# Supplementary note: sequence variants of a two-helix minibinder against a putative head-tail adaptor

The target is a putative head-tail adaptor from an unclassified member of the Caudoviricetes.

Target sequence: MAKSVRTGEMRTAVEFYSVEHGINANGFPTETEKALFSGPVACKWVTAHGSEAMENMRLNLEQTATLTTRYTPKITVRSRCRRKDDPAGQEWEIVNLNDVEGRHKTLEIYVRRVVKA

Starting binder sequence: MRNPRSLAEAEAAIREVDALKLTVFVQLNAVPFKGGSKAEERRLLAQEEAHIAEGAYLLRRRREFRREQQ

A model of the two together, with the target as the first chain:
Amino acid sequence: MAKSVRTGEMRTAVEFYSVEHGINANGFPTETEKALFSGPVACKWVTAHGSEAMENMRLNLEQTATLTTRYTPKITVRSRCRRKDDPAGQEWEIVNLNDVEGRHKTLEIYVRRVVKA
Amino acid sequence: MRNPRSLAEAEAAIREVDALKLTVFVQLNAVPFKGGSKAEERRLLAQEEAHIAEGAYLLRRRREFRREQQ
Repeated sequence: MAKSVRTGEMRTAVEFYSVEHGINANGFPTETEKALFSGPVACKWVTAHGSEAMENMRLNLEQTATLTTRYTPKITVRSRCRRKDDPAGQEWEIVNLNDVEGRHKTLEIYVRRVVKA
Repeated sequence: MRNPRSLAEAEAAIREVDALKLTVFVQLNAVPFKGGSKAEERRLLAQEEAHIAEGAYLLRRRREFRREQQ
């Protein structure tokens, strides 16, 4: 059963970026964010609920979500994202990607919250 | 439609079509925010559909070339 997402279901504006690590002239670590697109991407965003959320809590894991959007090869497992509607700017990292049925039409993106110490 | 004659040509053609889809993708993401006409939205969706159809053909061709490689 192939699942397709209609444009009207893609209501969450999501900013995708990559993180480049380096060392400045003074020898200190640096992190540079580089946007993947010129603006946010419309995605369907489904946060983990029910038994999946309970399992994550029991294993002391961070909250997860599944995003769906149009296929693009620019989003990789090294990418990160933020919801535009989140004033706190919570960062999410990509755990896995699925090109639905290998058709280069629909991309499923599995993300988890980045926890900062 | 592109007509690849090898696995390498099929893979290059797929990358080209995916790049074309990306251009339409960016324009479609902008429509809800900047207020476009319904005629322009229909044109962009038709372009996307055409690129998806060519992509499907090219993906089939890549699969055929992969089977020909022993």

All structures and binding effects described here are computed estimates, not measurements, and would need experimental confirmation.

## Target Ala42 and Lys105

Against the starting design, which serves as the first current lead, the pair asparagine 29 to aspartate and lysine 34 to glutamate is predicted to leave a much poorer binder. Both residues sit on helix 1 of the binder. In the lead, the Asn29 side chain lies against target Val41 and hydrogen-bonds to the backbone of target Ala42, while Lys34 has no steady partner. With both mutations, the model finds no credible placement on the target. The added negative charge at position 29 may disturb that polar contact, but the two mutations are not separated. Neither is kept.

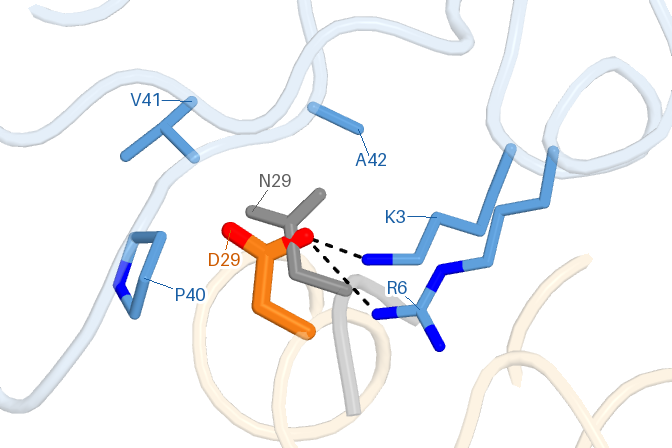
Asparagine 29 to aspartate, with the old side chain in gray, the new one in orange and target residues, including Val41 and Ala42, in blue. In every panel, a dashed line is a polar contact in that particular model; a bond that most other predictions lack is treated as absent in the text.

The mutation isoleucine 52 to methionine leaves the binder's predicted hold on the target, versus the current lead, much looser. Ile52 is on helix 2 of the binder and rests against target Lys105, in a loop. The methionine variant has no reliable docked arrangement, so its contacts cannot be read. Both side chains are hydrophobic and similar in size, and the contacts do not explain so large a loss. Isoleucine stays.

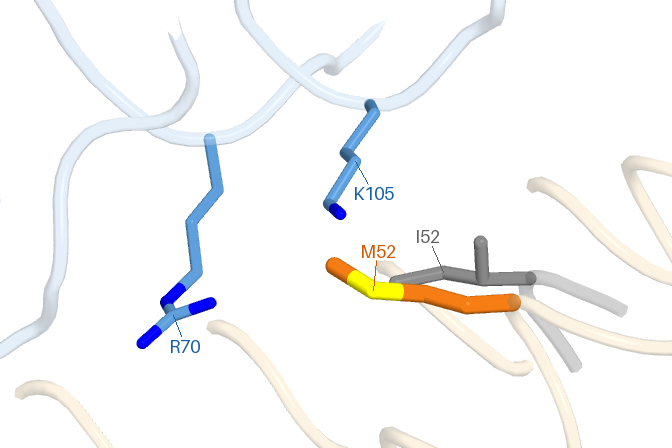
Isoleucine 52 to methionine, shown with target Arg70 and Lys105.

## Target Phe37, Val41 and Arg70

Carrying phenylalanine 25 to tyrosine and asparagine 29 to arginine, the binder is predicted to be badly impaired in binding in relation to the current lead. On helix 1, Phe25 touches target Phe37, Val41 and Arg70, and Asn29 makes its contacts with Val41 and Ala42. The double variant loses any dependable pose. Arginine is much larger than asparagine and charged, which may suit the space beside Val41 poorly; what the tyrosine contributes cannot be told apart. Both changes are discarded.

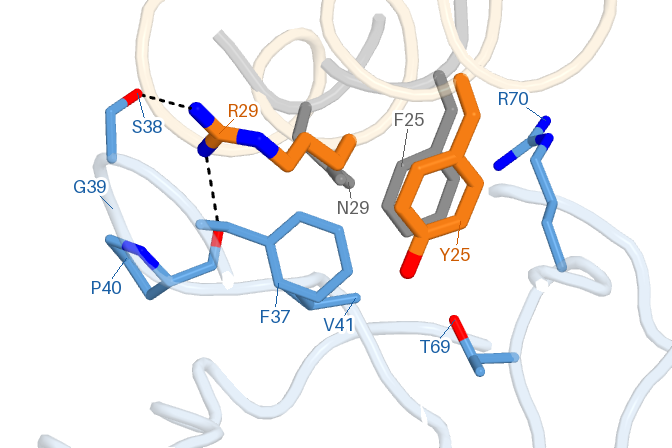
Phenylalanine 25 to tyrosine and asparagine 29 to arginine, near target residues including Phe37, Val41 and Arg70.

The next variant joins leucine 28 to alanine on helix 1 with leucine 45 to methionine on helix 2. Together they are predicted to hurt binding to the target severely. In the current lead both leucines only graze target Arg70, yet the variant cannot be placed on the target with confidence. Alanine is a smaller hydrophobic residue, so lost bulk at position 28 is one possible cause, though such light contacts hardly account for the size of the drop. The lead keeps both leucines.

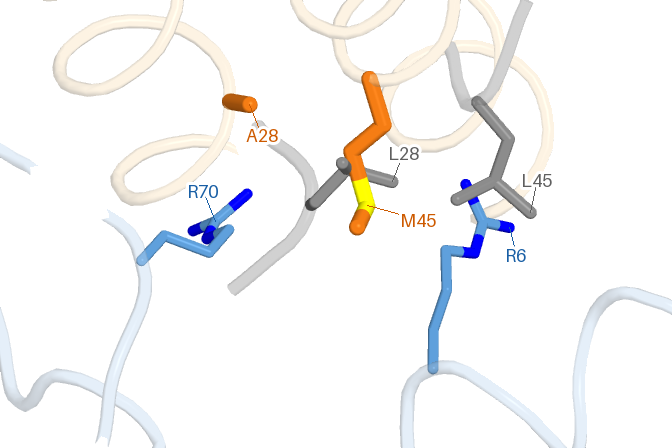
Leucine 28 to alanine and leucine 45 to methionine, with target Arg6 and Arg70.

For the variant with aspartate 18 to histidine and asparagine 29 to phenylalanine, the predicted binding affinity declines sharply. Asp18, on helix 1, lies against target Pro73 and His104 and hydrogen-bonds to His104; Asn29 bonds to the backbone of Ala42. The new pair gives no trustworthy complex. Phenylalanine's side chain cannot form a hydrogen bond like asparagine's, and histidine removes the negative charge facing His104. Either loss could matter, and the variant does not say which. Neither mutation goes forward.

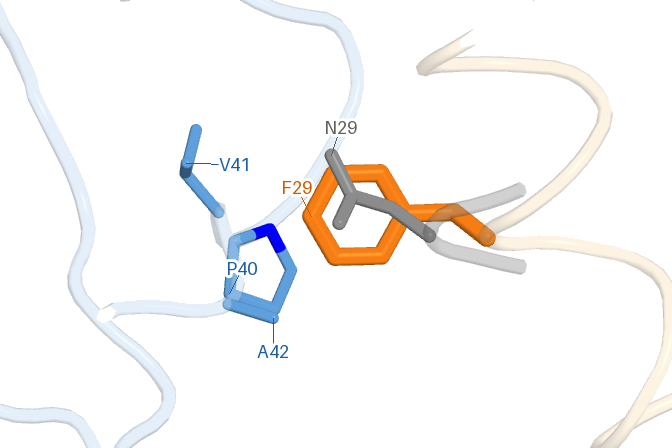
Asparagine 29 to phenylalanine, with the variant laid onto the earlier design's pose, near target Pro40, Val41 and Ala42.

Against the current lead, phenylalanine 25 to valine is predicted to leave a better binder. The smaller side chain gives up its contacts with target Phe37 and Val41 and keeps only the one with Arg70. Elsewhere, binder Phe33 now reaches target Thr12, while binder Glu48 no longer lies against Arg70. This tally does not explain the gain; one possibility is that the bulky ring was a strain here. Valine 25 is carried forward into a new lead.

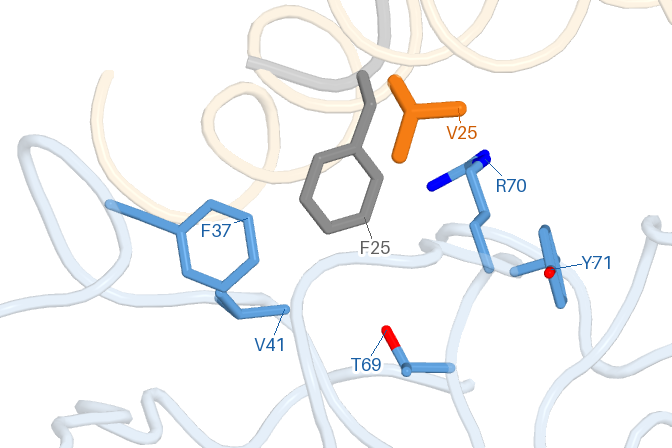
Phenylalanine 25 to valine, near target residues including Phe37, Val41 and Arg70.

The pair valine 25 to methionine and valine 26 to glutamate leaves the binder's predicted hold on the target, versus the current lead, tighter. Met25 touches target Val41, Arg70 and Thr72, where Val25 touched Arg70 alone, probably because methionine is longer. Glu26 lies against target Phe37, which Val26 only brushed. The model also shows Asp18 on Pro73, Leu22 on Phe37, and the Asn29 side chain hydrogen-bonded to the backbone of Ala42. The two mutations are untested singly, so the credit is shared. Both join the lead.

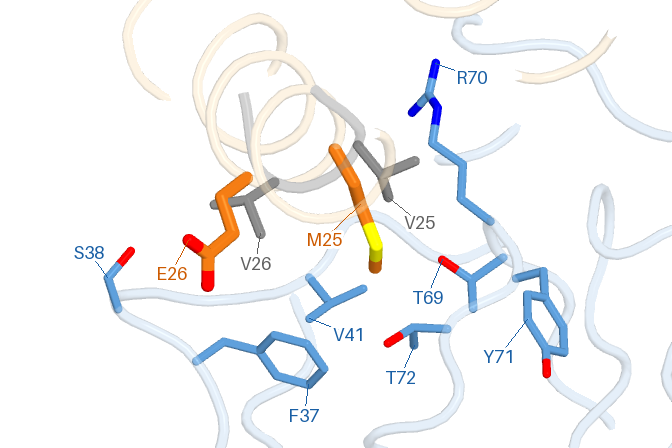
Valine 25 to methionine and valine 26 to glutamate, near target residues including Phe37, Val41, Arg70 and Thr72.

Carrying leucine 28 to valine and leucine 45 to tryptophan, the binder is predicted to be strongly impaired in binding in relation to the current lead. Val28 barely meets target Arg70, where Leu28 rested firmly, which fits its smaller size. Trp45 gains a contact with target Thr7, and Met25 trades Val41 for Phe37. Asp18 loses Pro73, and Asn29 loses its hydrogen bond to the Ala42 backbone. Which mutation drives these changes is unresolved, and both are dropped.

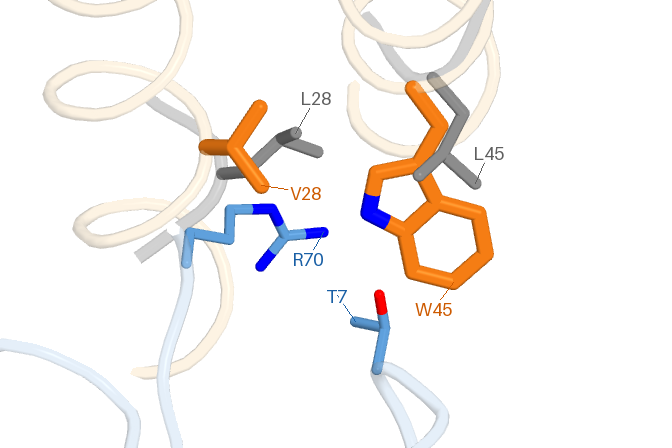
Leucine 28 to valine and leucine 45 to tryptophan, with target Thr7 and Arg70.

## The end and the beginning of helix 1

Phenylalanine 33 to isoleucine comes next, near the end of helix 1. It is predicted to hurt binding to the target. In the current lead, Phe33 spreads over target Thr12, Ala13, Pro40 and Ala42; Ile33 has no lasting contact with any of them. The whole pose shifts, and Leu28 leaves Arg70 while Asn29 leaves Val41. Isoleucine is smaller and lacks the aromatic ring, so it probably cannot cover the same surface. Phenylalanine remains.

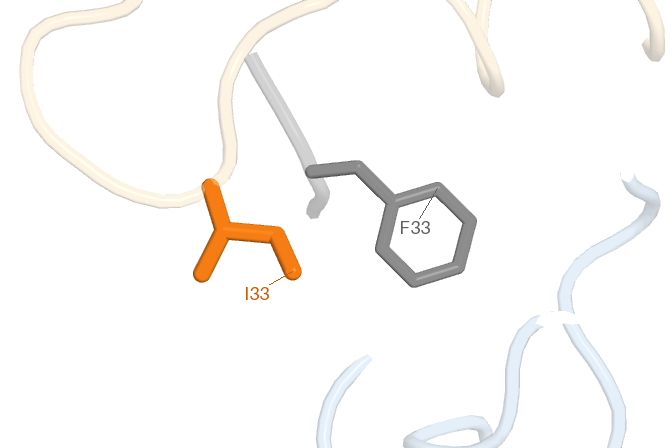
Phenylalanine 33 to isoleucine, with the old binder laid onto the new pose and no target residue close enough to be drawn.

For the alanine 13 to serine variant, the predicted binding affinity holds steady. Position 13 lies early in helix 1, and neither alanine nor serine has a steady target contact there. A small polar group away from the interface would be expected to matter little. With no gain to justify it, the mutation is left out of the lead.

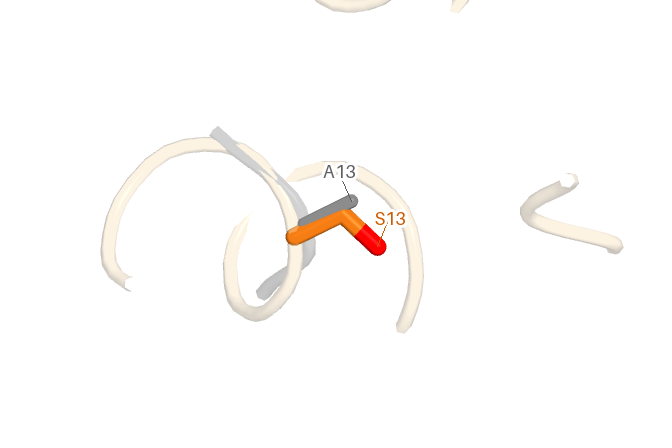
Alanine 13 to serine, with no target residue close enough to be drawn.

## Target Arg70, Lys74 and Lys105

Against the current lead, the pair leucine 22 to methionine and glutamate 48 to isoleucine is predicted to leave a far poorer binder. Leu22, on helix 1, covers target Phe37 and Lys74. Glu48, on helix 2, lies against target Arg70 and forms a salt bridge with it. The variant yields no pose worth trusting. Isoleucine has no charge to pair with Arg70, a likely cost, although the methionine may share in it. The lead is unchanged.

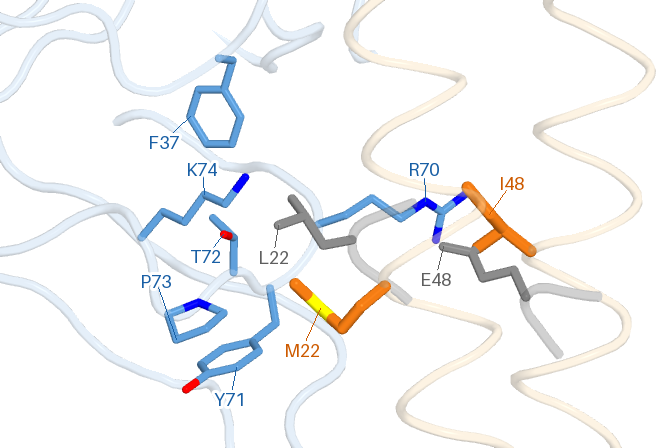
Leucine 22 to methionine and glutamate 48 to isoleucine, near target residues including Phe37, Arg70 and Lys74.

The pair methionine 25 to aspartate and isoleucine 52 to proline leaves the binder's predicted hold on the target, versus the current lead, very much looser. Met25 was touching target Val41, Arg70 and Thr72, and Ile52 was against Lys105; now no convincing complex remains. Proline is a poor fit inside a helix and may disrupt helix 2, while aspartate replaces a hydrophobic side chain with a charged one. The damage cannot be divided between them. Methionine and isoleucine are retained.

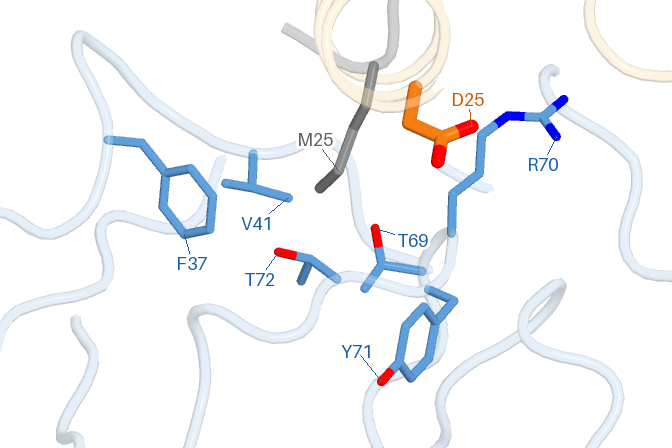
Methionine 25 to aspartate, near target residues including Phe37, Val41, Arg70 and Thr72.

## Target Arg103 and His104

Carrying leucine 59 to glutamine, the binder is predicted to be heavily impaired in binding in relation to the current lead. Leu59, on helix 2, covers target Arg103 and His104; Gln59 instead hydrogen-bonds to His104. The model also gains a salt bridge from binder Glu49 to target Lys105 and a contact from Met25 to Phe37, but Glu26 comes away from Phe37. The new polar contacts evidently do not compensate in the prediction, perhaps because leucine's hydrophobic cover is lost. Leucine stays.

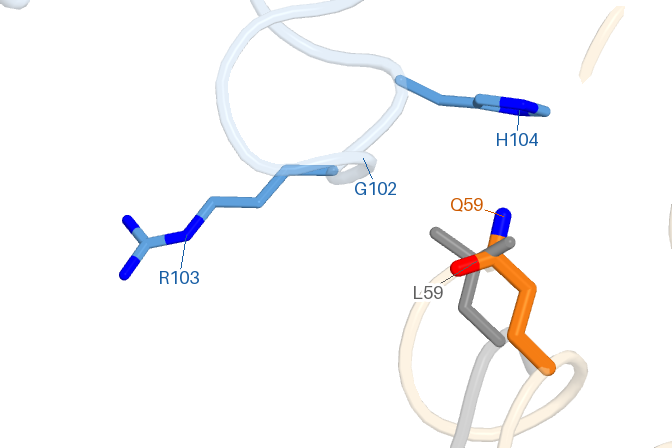
Leucine 59 to glutamine, with target Gly102, Arg103 and His104.

Consider now leucine 22 to lysine together with leucine 59 to isoleucine. The pair is predicted to hurt binding to the target badly. Leu22 had covered Phe37 and Lys74, and Leu59 had covered Arg103 and His104; the variant has no well-defined pose. Lysine brings a positive charge close to target Lys74, which would be expected to repel it. The share owed to isoleucine 59 is unknown. Both leucines are kept.

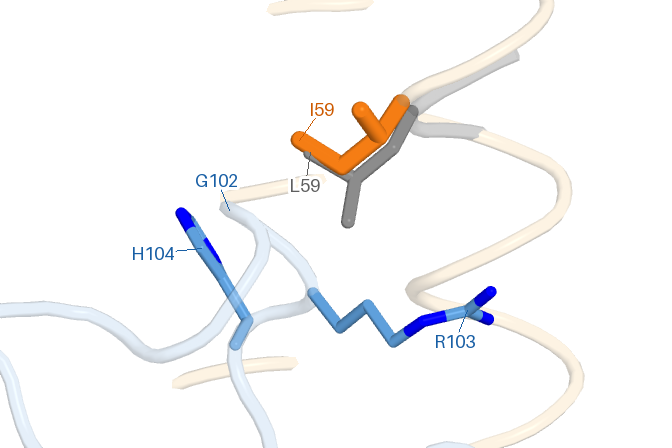
Leucine 59 to isoleucine, with the variant laid onto the earlier design's pose, near target Gly102, Arg103 and His104.

## Both helices across the middle of the site

For the leucine 22 to alanine variant, the predicted binding affinity declines. This mutation tests position 22 alone. Ala22 has no steady contact with the target, whereas Leu22 reached both Phe37 and Lys74. The short side chain is probably too small to bridge the gap. The lead keeps leucine.

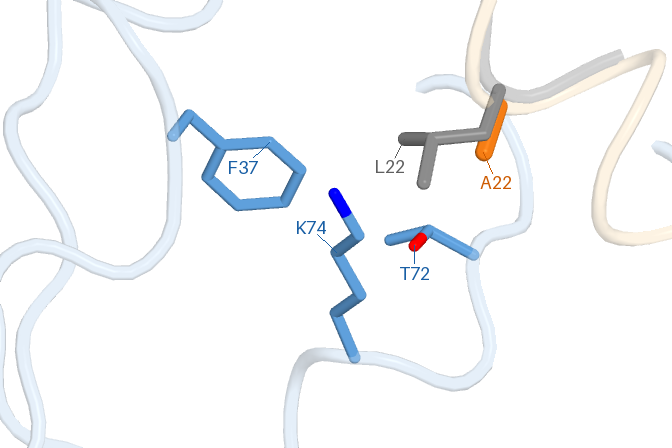
Leucine 22 to alanine, with target Phe37, Thr72 and Lys74.

Against the current lead, glutamate 48 to alanine is predicted to leave a drastically poorer binder. Here position 48 changes by itself. Glu48's salt bridge with target Arg70 cannot form with alanine, and the model no longer commits to a pose. Losing the negative charge opposite Arg70 is the simplest explanation. Glutamate is retained.

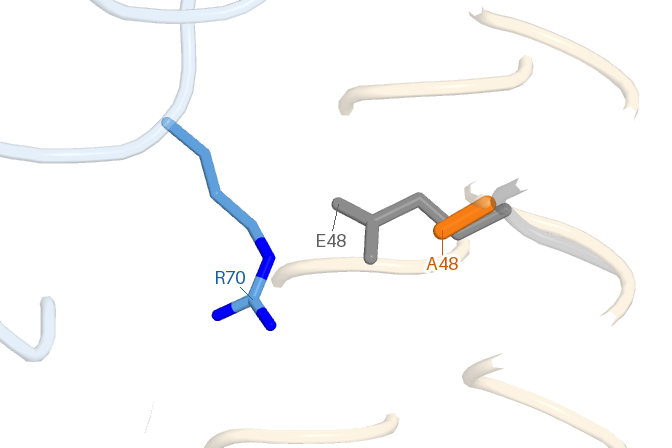
Glutamate 48 to alanine, with the variant laid onto the earlier design's pose, near target Arg70.

The pair alanine 13 to serine and isoleucine 52 to leucine leaves the binder's predicted hold on the target, versus the current lead, about as it was. Position 13 again has no steady contact, and Leu52 rests against Lys105 just as Ile52 does. Leucine and isoleucine are equal in size and both hydrophobic, which fits the small effect. Neither mutation is adopted.

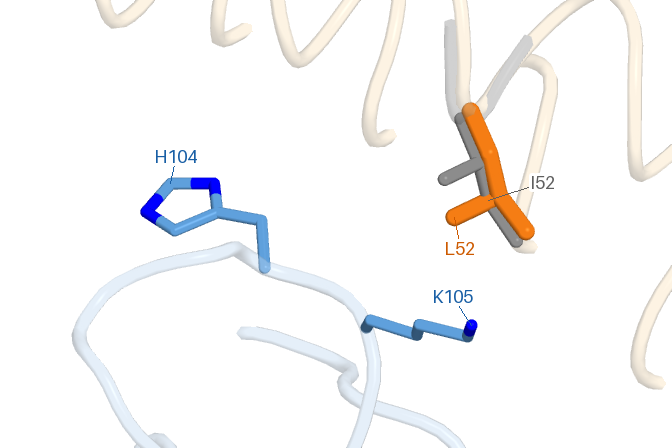
Isoleucine 52 to leucine, with target His104 and Lys105.

## The target loop at Met10

Carrying proline 32 to glutamine and glutamine 47 to glutamate, the binder is predicted to be improved in binding in relation to the current lead. Pro32, late in helix 1, only skimmed target Met10 and Ala42; the Gln32 side chain hydrogen-bonds to the backbone of Met10. Position 47, on helix 2, has no steady contact before or after. Met25 moves from Val41 to Phe37, and Phe33 picks up Val41. The polar glutamine plausibly helps, but glutamate 47 was not tested apart from it. Both mutations are carried forward.

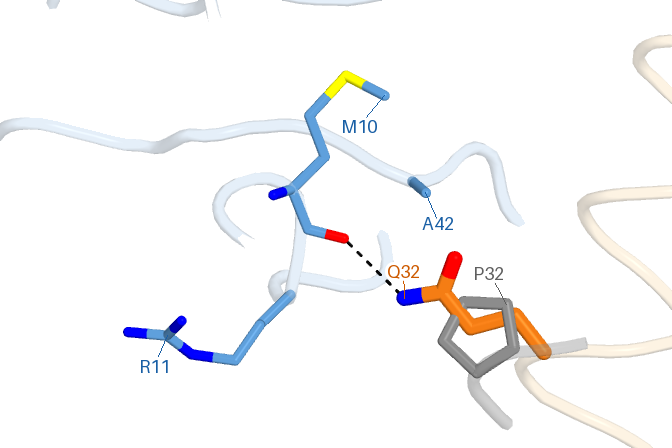
Proline 32 to glutamine, with target Met10, Arg11 and Ala42.

This last variant is the overall best. It differs from the starting design by methionine 25, glutamate 26, glutamine 32 and glutamate 47, and is predicted to bind far better.

Final binder sequence: MRNPRSLAEAEAAIREVDALKLTVMEQLNAVQFKGGSKAEERRLLAEEEAHIAEGAYLLRRRREFRREQQ

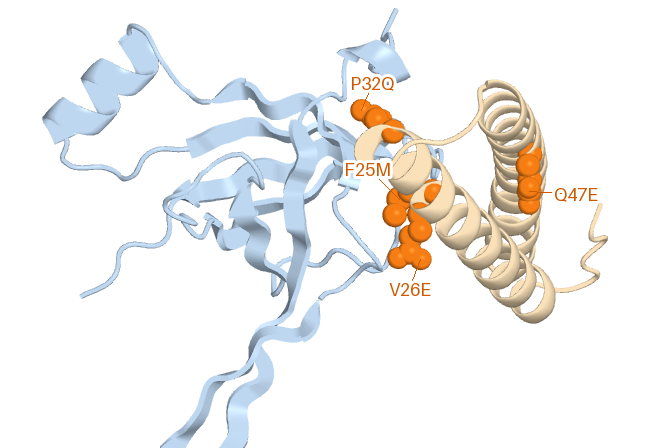
The whole final complex, with the target in pale blue, the binder in pale orange and the side chains that differ from the start as orange spheres.

## What this target wants from a binder

The predictions favor a helix 1 that offers hydrophobic cover at several points. Leucine 22 serves target Phe37 and Lys74, and alanine there is too small. Phenylalanine 33 covers Ala13, Pro40, Val41 and Ala42, which isoleucine does not manage. At position 25, a flexible, medium-sized methionine appears in the best design, and valine also improved on the original phenylalanine. Leucine 28 belongs beside Arg70, though its smaller replacements were tried only alongside changes at position 45.

Polar groups are favored where they have a definite partner: asparagine 29 with the backbone of Ala42, glutamine 32 with that of Met10, and glutamate 26 with that of Ser38. Every replacement of asparagine 29 fared much worse, but always in company with another mutation. Aspartate 18 and lysine 21 both hydrogen-bond near His104; the first was changed only in a pair, the second never.

On helix 2, the clearest need is a negative charge at position 48 for Arg70. Position 59 favors leucine over Arg103 and His104, and glutamine's hydrogen bond is no substitute. Position 52 accepts isoleucine or leucine against Lys105 but not methionine, for reasons the contacts leave open.

The predictions therefore advise against removing the charge opposite Arg70, trimming the hydrophobic residues that cover Phe37 and the Pro40 to Ala42 stretch, or exchanging leucine 59 for a polar side chain. Lysine at position 22 and proline within helix 2 also look unwise, though each was seen only in a pair.